# Editing a nanobody against thiamine phosphate synthase

The target is thiamine phosphate synthase from Caulobacteraceae, possibly a single domain of it: MASKSEAEALARAAATLGRRAAREKRDARSADTRLPDLWFVTDPVRTPDPLAVAETLPRGSGVIYRAFGAADAETVGRTLAALARRRGLMLLVGADPVLARRIGAHGVHLPQRLMHLAPRLRARWPQWRLSCAAHDARAVVAAGRLRVDAVLLSPVFPSRSPSATRPLGPLRFASLVALARVPVYALGGVDAITARRLGLTGAVGLAAVDGLTPRASTTRIPAQTEACLSDLL

The starting binder is a nanobody of 119 residues: EVQLVESGGGVVQPGGSLRLSCAASGFTLGRYMNYWYRQAAGIERELIASINNVGKPAYVDSVKGRFTISRDNSENTMYLQMNSLRAEDTGLYYCATLTRDEYDYVKVWGQGTLVTVSS

The predicted pose of the binder on its target:
Amino acid sequence: MASKSEAEALARAAATLGRRAAREKRDARSADTRLPDLWFVTDPVRTPDPLAVAETLPRGSGVIYRAFGAADAETVGRTLAALARRRGLMLLVGADPVLARRIGAHGVHLPQRLMHLAPRLRARWPQWRLSCAAHDARAVVAAGRLRVDAVLLSPVFPSRSPSATRPLGPLRFASLVALARVPVYALGGVDAITARRLGLTGAVGLAAVDGLTPRASTTRIPAQTEACLSDLL
Amino acid sequence: EVQLVESGGGVVQPGGSLRLSCAASGFTLGRYMNYWYRQAAGIERELIASINNVGKPAYVDSVKGRFTISRDNSENTMYLQMNSLRAEDTGLYYCATLTRDEYDYVKVWGQGTLVTVSS
Repeated sequence: MASKSEAEALARAAATLGRRAAREKRDARSADTRLPDLWFVTDPVRTPDPLAVAETLPRGSGVIYRAFGAADAETVGRTLAALARRRGLMLLVGADPVLARRIGAHGVHLPQRLMHLAPRLRARWPQWRLSCAAHDARAVVAAGRLRVDAVLLSPVFPSRSPSATRPLGPLRFASLVALARVPVYALGGVDAITARRLGLTGAVGLAAVDGLTPRASTTRIPAQTEACLSDLL
Repeated sequence: EVQLVESGGGVVQPGGSLRLSCAASGFTLGRYMNYWYRQAAGIERELIASINNVGKPAYVDSVKGRFTISRDNSENTMYLQMNSLRAEDTGLYYCATLTRDEYDYVKVWGQGTLVTVSS
């Protein structure tokens, strides 16, 4: 959870990375093809009100909407799409091209295990933006071969996410970015504090779940949510 | 062992009611998103209702106002109260839970319980 000033600091950190990446490439991209500096990634447990978070995002930010088959997925998705149009946000749908079409999203985000679908989605919907998750060097290299538009590489820092494997840290993250042939965003434990460690890694921007979620009247954090992976064993 | 077991299916007349149960073992149901699906003969399995980790329900249009999803965390069980049943509600009813593996969410399914609505 983040205060308003922490969310603003994270957005500024993402913008700084984007400006640095643009200078280093020297290639101008048209405004129509530019990817956001900052992505909000929804989570059905950690961000139960994704609309409230999306309302606070700077113009030009992106949202990756992951509905996971909720019964109201299309209703929430259509509201997010309308909000995205009003506020100048890019909207991708996680793992569900049918939902992406129905709500008029700008494209799809693929989990690592579904990255192989990218060529078919590109062929079928050539104007869609395609991003994918990656967690290791093999996946980063594969994303370049599959010509996705961007990779979200995680986990960089410790977090409460389901991918609570060993975090990469900034040095390993930077070495994986160096292998990439497509833009790389940092995800996993990214907030206003940890983002400061990413300035020279080659990341083109940032993605976050909790780091963008506004802090309401905060109670002490219950420990229950931290043990989710062990529940299945 | 992670397991979901449905019960409460049966034969009922149109306009009747049934209550389905889905008991979970090996994990805590209320920490995840939970679902009811149904499958009529020759048709793909369809989502009908969901309930999230804070207890917020959602429904598809075809069952809104007739079905109620709920969860009793102390019993580690969720329910589907089905009222004003129609012949088209006939099918195999499954519960499911969105759980986690190493990097992603996956669904765990029950075996299903049969509901037949006929005169």

The site is made of target loops, chiefly those around D43 to P48, R66 to D72 and P162 to T165, together with P111, R113, H135 and P155. It mixes nonpolar side chains with charged ones and exposed backbone.

None of these nanobodies has been made or tested, so every structure and binding effect is a prediction. Each variant is compared with the parent sequence, meaning the best design so far. All edits are in the binder, and numbering runs sequentially along each chain rather than following an antibody scheme.

1. What does Y32->W + L98->F + D104->L do to the starting design? Result: The predicted effect is negative. In the parent's CDR3, L98 rests against target F68 and D104 forms a salt bridge with target R113, while Y32 in CDR1 only grazes target L232. The variant has no reliable modelled placement. Leucine cannot keep the salt bridge, and the larger rings may fit poorly, but these possible costs cannot be separated.

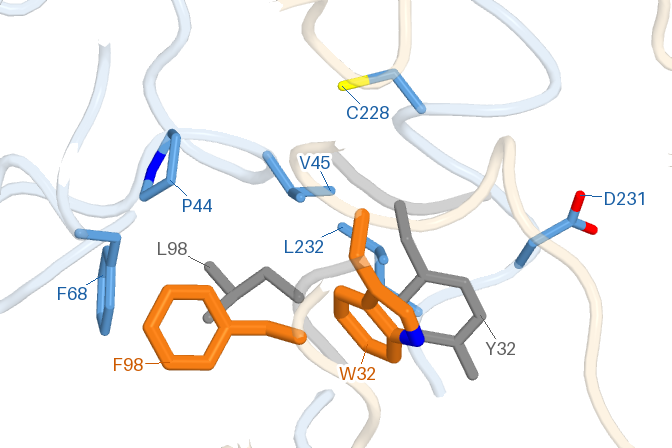
Y32->W and L98->F near target P44, V45, F68 and L232, with old side chains in gray, new ones in orange and target residues in blue. The close-ups each come from a single predicted structure, whose polar contacts are dashed; the text goes by what most predictions agree on, which may be fewer bonds.

2. How does D104->Y + Y105->M fare in CDR3? Result: This pair has a negative predicted effect. Next to the D104 salt bridge, the parent's Y105 hydrogen-bonds to target D43 and lies against target F68. Where the variant sits is uncertain, but it gives up both the charge at 104 and the hydroxyl-bearing ring at 105, and either could matter.

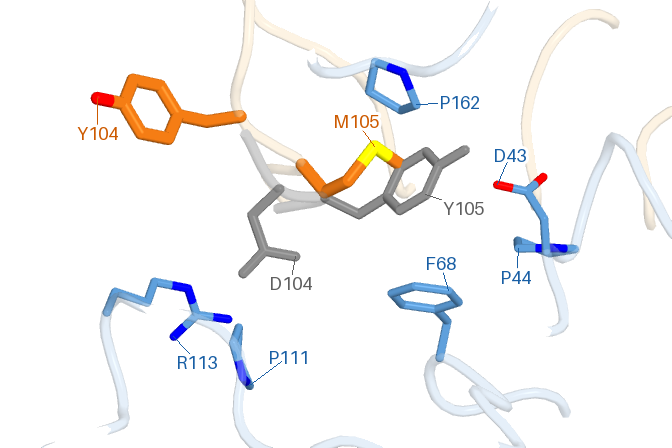
D104->Y and Y105->M, laid onto the parent's pose, with target D43, F68 and R113.

3. What about Y32->Q + L98->E? Result: The predicted effect is negative, and no clear binding pose emerges. Binder Y32 has little contact to lose, whereas L98 meets the ring of target F68. A charged glutamate probably suits that nonpolar surface poorly, though it is not tried alone.

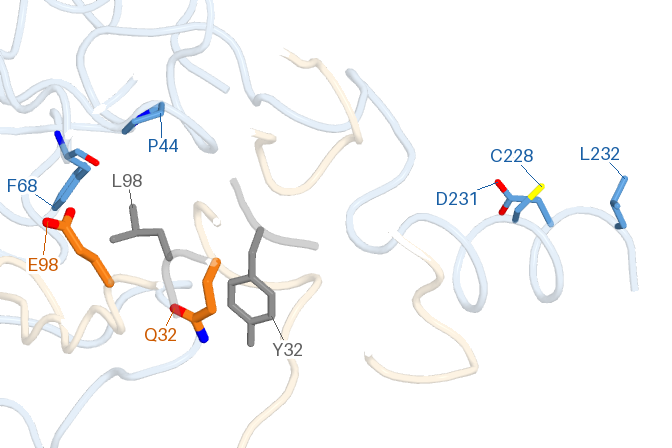
Y32->Q and L98->E with target P44, F68 and L232.

4. What happens with G26->V + A58->V + K107->Y, one edit in each CDR? Result: The prediction is negative. In the parent, G26 has no steady contact, K107 brushes target F68, and A58 fits against target A71 and D72. Valine may be too bulky at 58, but the variant cannot be placed well enough to tell.

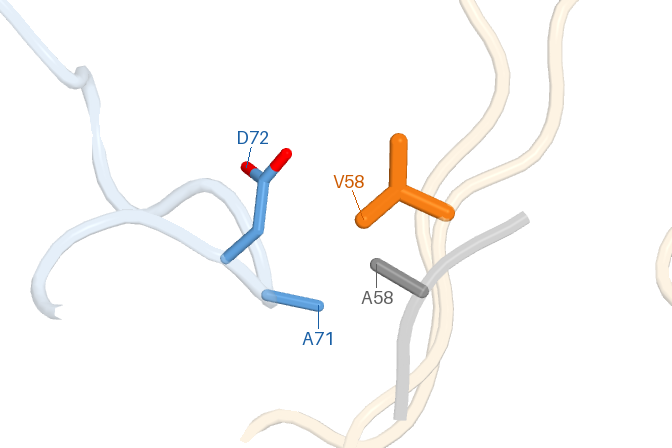
A58->V beside target A71 and D72.

5. How does S50->D + T99->H compare? Result: The predicted effect is strongly positive, and this becomes the parent sequence. In CDR2, D50 keeps serine's hydrogen bond to the backbone of target A71 and adds packing against target A70. Binder framework residue L47 also gains contact with A70, while binder A58 loses its contact with A71. Position 99 in CDR3 has no steady contact before or after. A closer fit around target A70 may explain the gain, but so might an indirect effect of H99 on its loop.

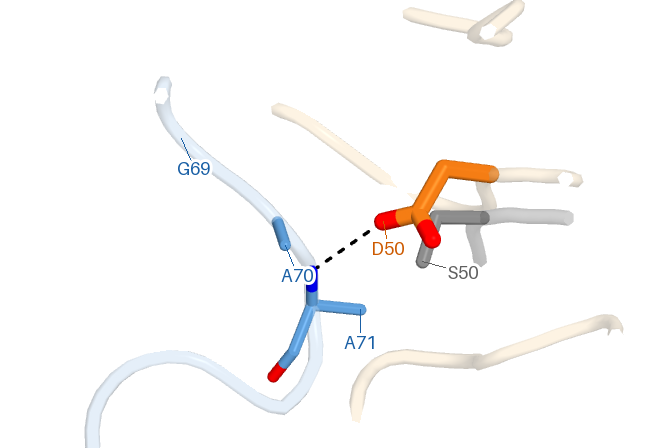
S50->D beside target G69, A70 and A71.

6. What follows from M33->W + D50->L? Result: A strongly negative effect is predicted. The parent's M33, in CDR1, sits against target P44 and A70, and D50 bonds to the target backbone close by. The variant finds no dependable pose. Leucine's side chain cannot make that hydrogen bond, and tryptophan may crowd the space that flexible methionine fills.

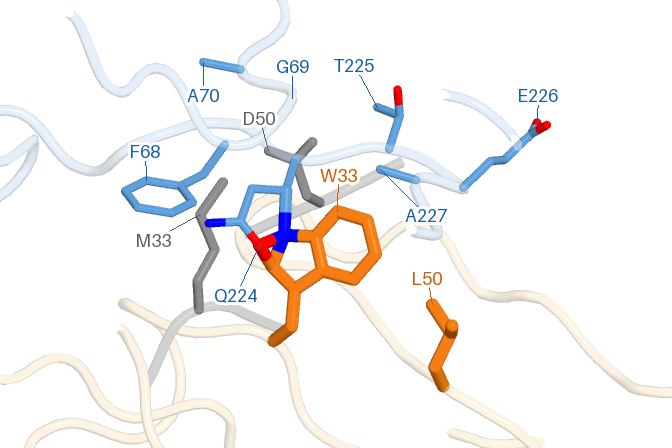
M33->W and D50->L with target F68, G69 and A70.

7. What does D50->S + Y103->F change? Result: The predicted effect is strongly negative. Binder S50 still bonds to the backbone of target A71, but the pose shifts, and binder positions 47 and 50 both lose target A70. In CDR3, F103 keeps tyrosine's contacts with target H135 and T165 but loses P155. Binder A58 regains target A71, and binder R100 moves away from the like charge of target R46. The lost packing may outweigh these gains, with either edit responsible.

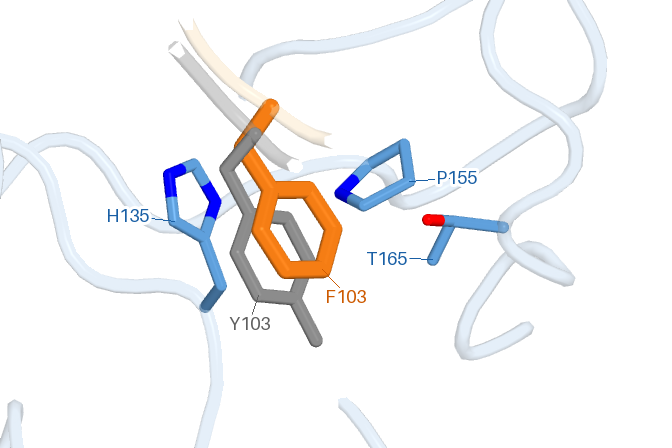
Y103->F among target H135, P155 and T165.

8. And D50->E + Y103->F? Result: This too is strongly negative in the prediction. The parent's contacts with target A70 and A71, and with H135, P155 and T165, give way to an uncertain placement. Variant 7 has a defined pose with the same F103, which suggests that glutamate is too long for the backbone hydrogen bond at position 50.

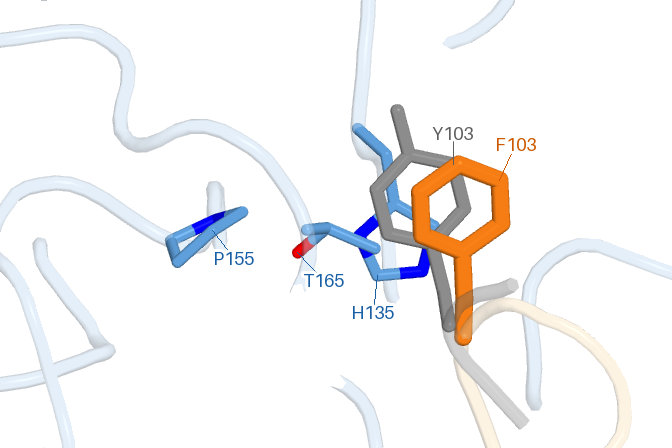
Y103->F with target H135, P155 and T165.

9. How does CDR3 take R100->S + E102->D? Result: The predicted effect is negative by a wide margin. Binder R100 lies near the like charge of target R46 but also hydrogen-bonds to target S161, whereas S100 merely grazes target P162. Binder D102 trades glutamate's faint contact with target T165 for a hydrogen bond to S159. As the pose shifts, binder Y103 gains target S154, but binder Y105 loses both its hydrogen bond and its packing with target D43. That loss may cost more than the relief of repulsion is worth.

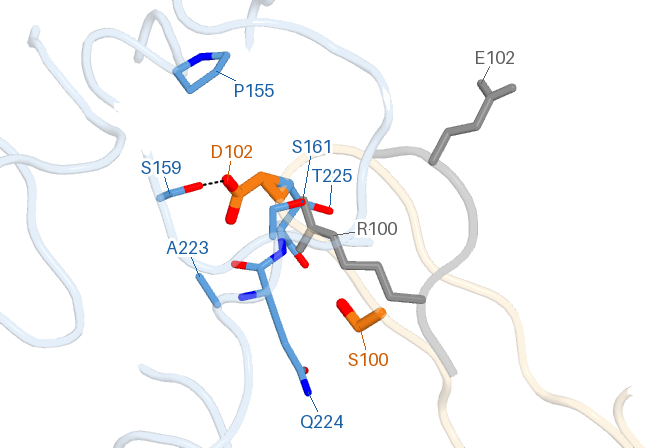
R100->S and E102->D, with the parent laid onto the new pose, near target P155, S159 and S161.

10. What about D50->L + V54->M in CDR2? Result: The pair has a strongly negative predicted effect. The parent's V54 touches target L232 and its D50 holds the backbone of target A71, while the variant's position is unresolved. Leucine at 50 is shared with variant 6, pointing toward the missing hydrogen bond.

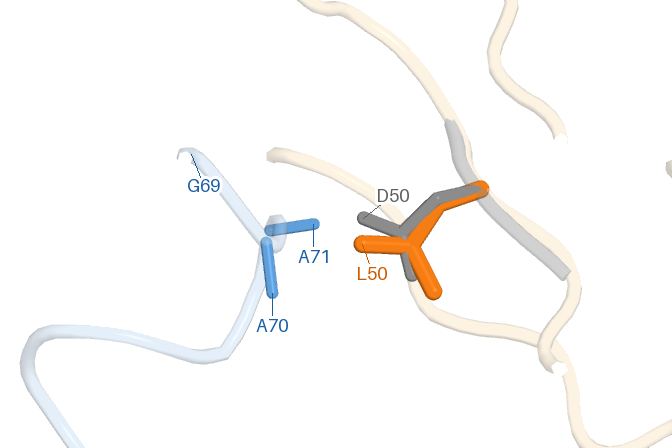
D50->L, laid onto the parent's pose, beside target G69, A70 and A71.

11. How does D50->L + K56->M do? Result: Again the predicted effect is strongly negative, with no trustworthy pose. The parent's K56, in CDR2, only skims target L233. D50->L has now fared badly with three different partners, so a nonpolar side chain facing the target backbone is the likeliest common cause.

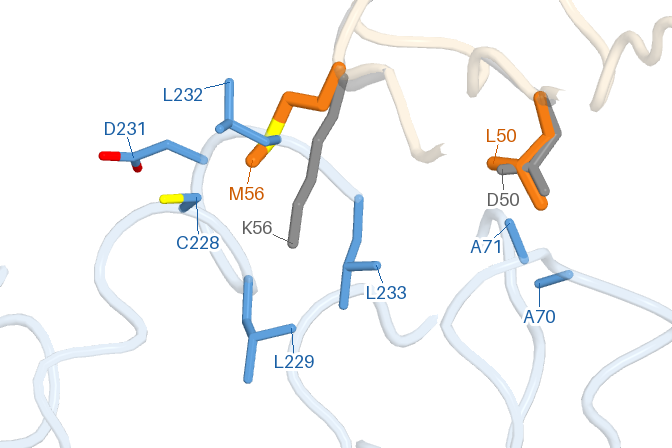
D50->L and K56->M, laid onto the parent's pose, with target A70, A71, L232 and L233.

12. What comes of F27->N + H99->L? Result: The predicted effect is positive, and both edits carry forward. Neither position 27 in CDR1 nor 99 in CDR3 has a steady target contact, before or after. The pose shifts, however, and binder Y105 gains packing against target P44 and V45. The edits may act through loop shape, since their own contacts do not explain the gain.

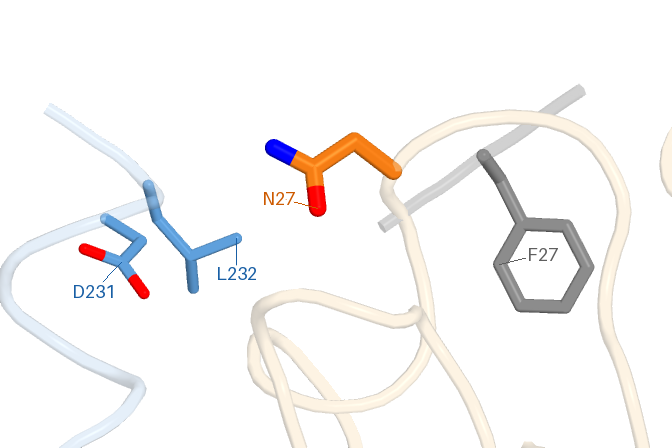
F27->N, with the parent laid onto the new pose, and target D231 and L232.

13. Where does L29->I + D50->S + R100->P lead? Result: The prediction is positive, making this the new parent sequence. Binder P100 nestles against target P162 and S163, and arginine's charge near target R46 is gone. Binder S50 gives up target A70 but keeps the backbone bond to A71, and position 29 in CDR1 still has no steady contact. In the shifted pose, binder Y32 meets target V45, binder A58 regains target A71, and binder K56 forms a salt bridge with target D72, while binder D104 loses one with target R66. Proline is a plausible contributor, since it supplies packing that serine at 100 lacks in variant 9, but no edit is isolated.

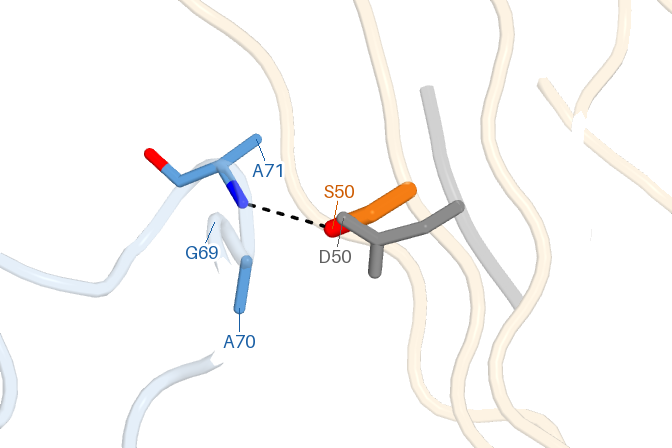
D50->S beside target G69, A70 and A71.

14. What is the effect of R31->Q + K107->V? Result: It is predicted to be strongly negative. In the parent, R31 in CDR1 lightly touches target V45, and K107 in CDR3 does the same with target F68. The variant cannot be placed with confidence. Both edits remove a positive charge, but such slight contacts do not explain so large a drop.

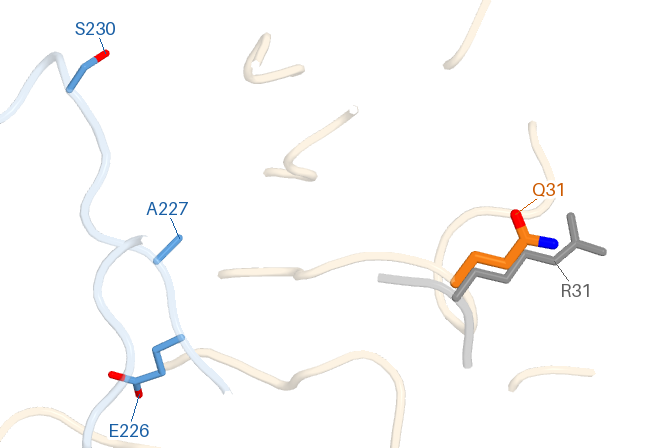
R31->Q with target E226, A227 and S230.

The best design overall is variant 13, which ranks far above the start and has a confidently predicted interface. Its net edits are F27->N + L29->I + T99->L + R100->P, with position 50 back at serine.

Its sequence is: EVQLVESGGGVVQPGGSLRLSCAASGNTIGRYMNYWYRQAAGIERELIASINNVGKPAYVDSVKGRFTISRDNSENTMYLQMNSLRAEDTGLYYCATLLPDEYDYVKVWGQGTLVTVSS

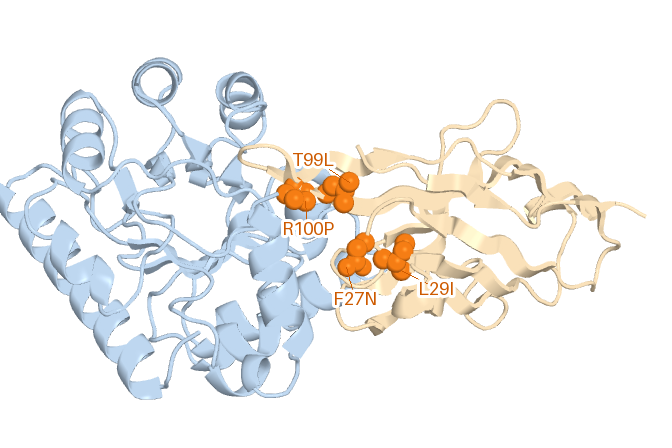
The whole final complex, with the target in pale blue, the binder in pale orange and side chains that differ from the start as orange spheres.

For this target, the predictions favor a CDR3 that covers nonpolar surface and adds well-placed polar groups. Binder L98 and Y105 cover target P44 and F68, with Y105 also bonding to target D43. Binder P100 meets target P162 and S163, binder Y103 lies against target H135, P155 and T165, and acidic binder D104 pairs with target R113.

Outside CDR3, they favor hydrogen bonds to the target's backbone, from binder Y35 to F68, binder N53 to V45, and a short polar side chain at binder position 50, serine or aspartate depending on context, to A71. Binder Y32, M33, L47, V54 and A58 provide the surrounding packing, and binder K56 complements target D72.

The predictions weigh most clearly against leucine or glutamate at position 50. They also disfavor variants that enlarge 33 or 58, replace L98, remove the charge at 104, swap the tyrosine at 103 or 105, pair S100 with D102, or neutralize both R31 and K107, although each of these warnings rests on edits made in combination.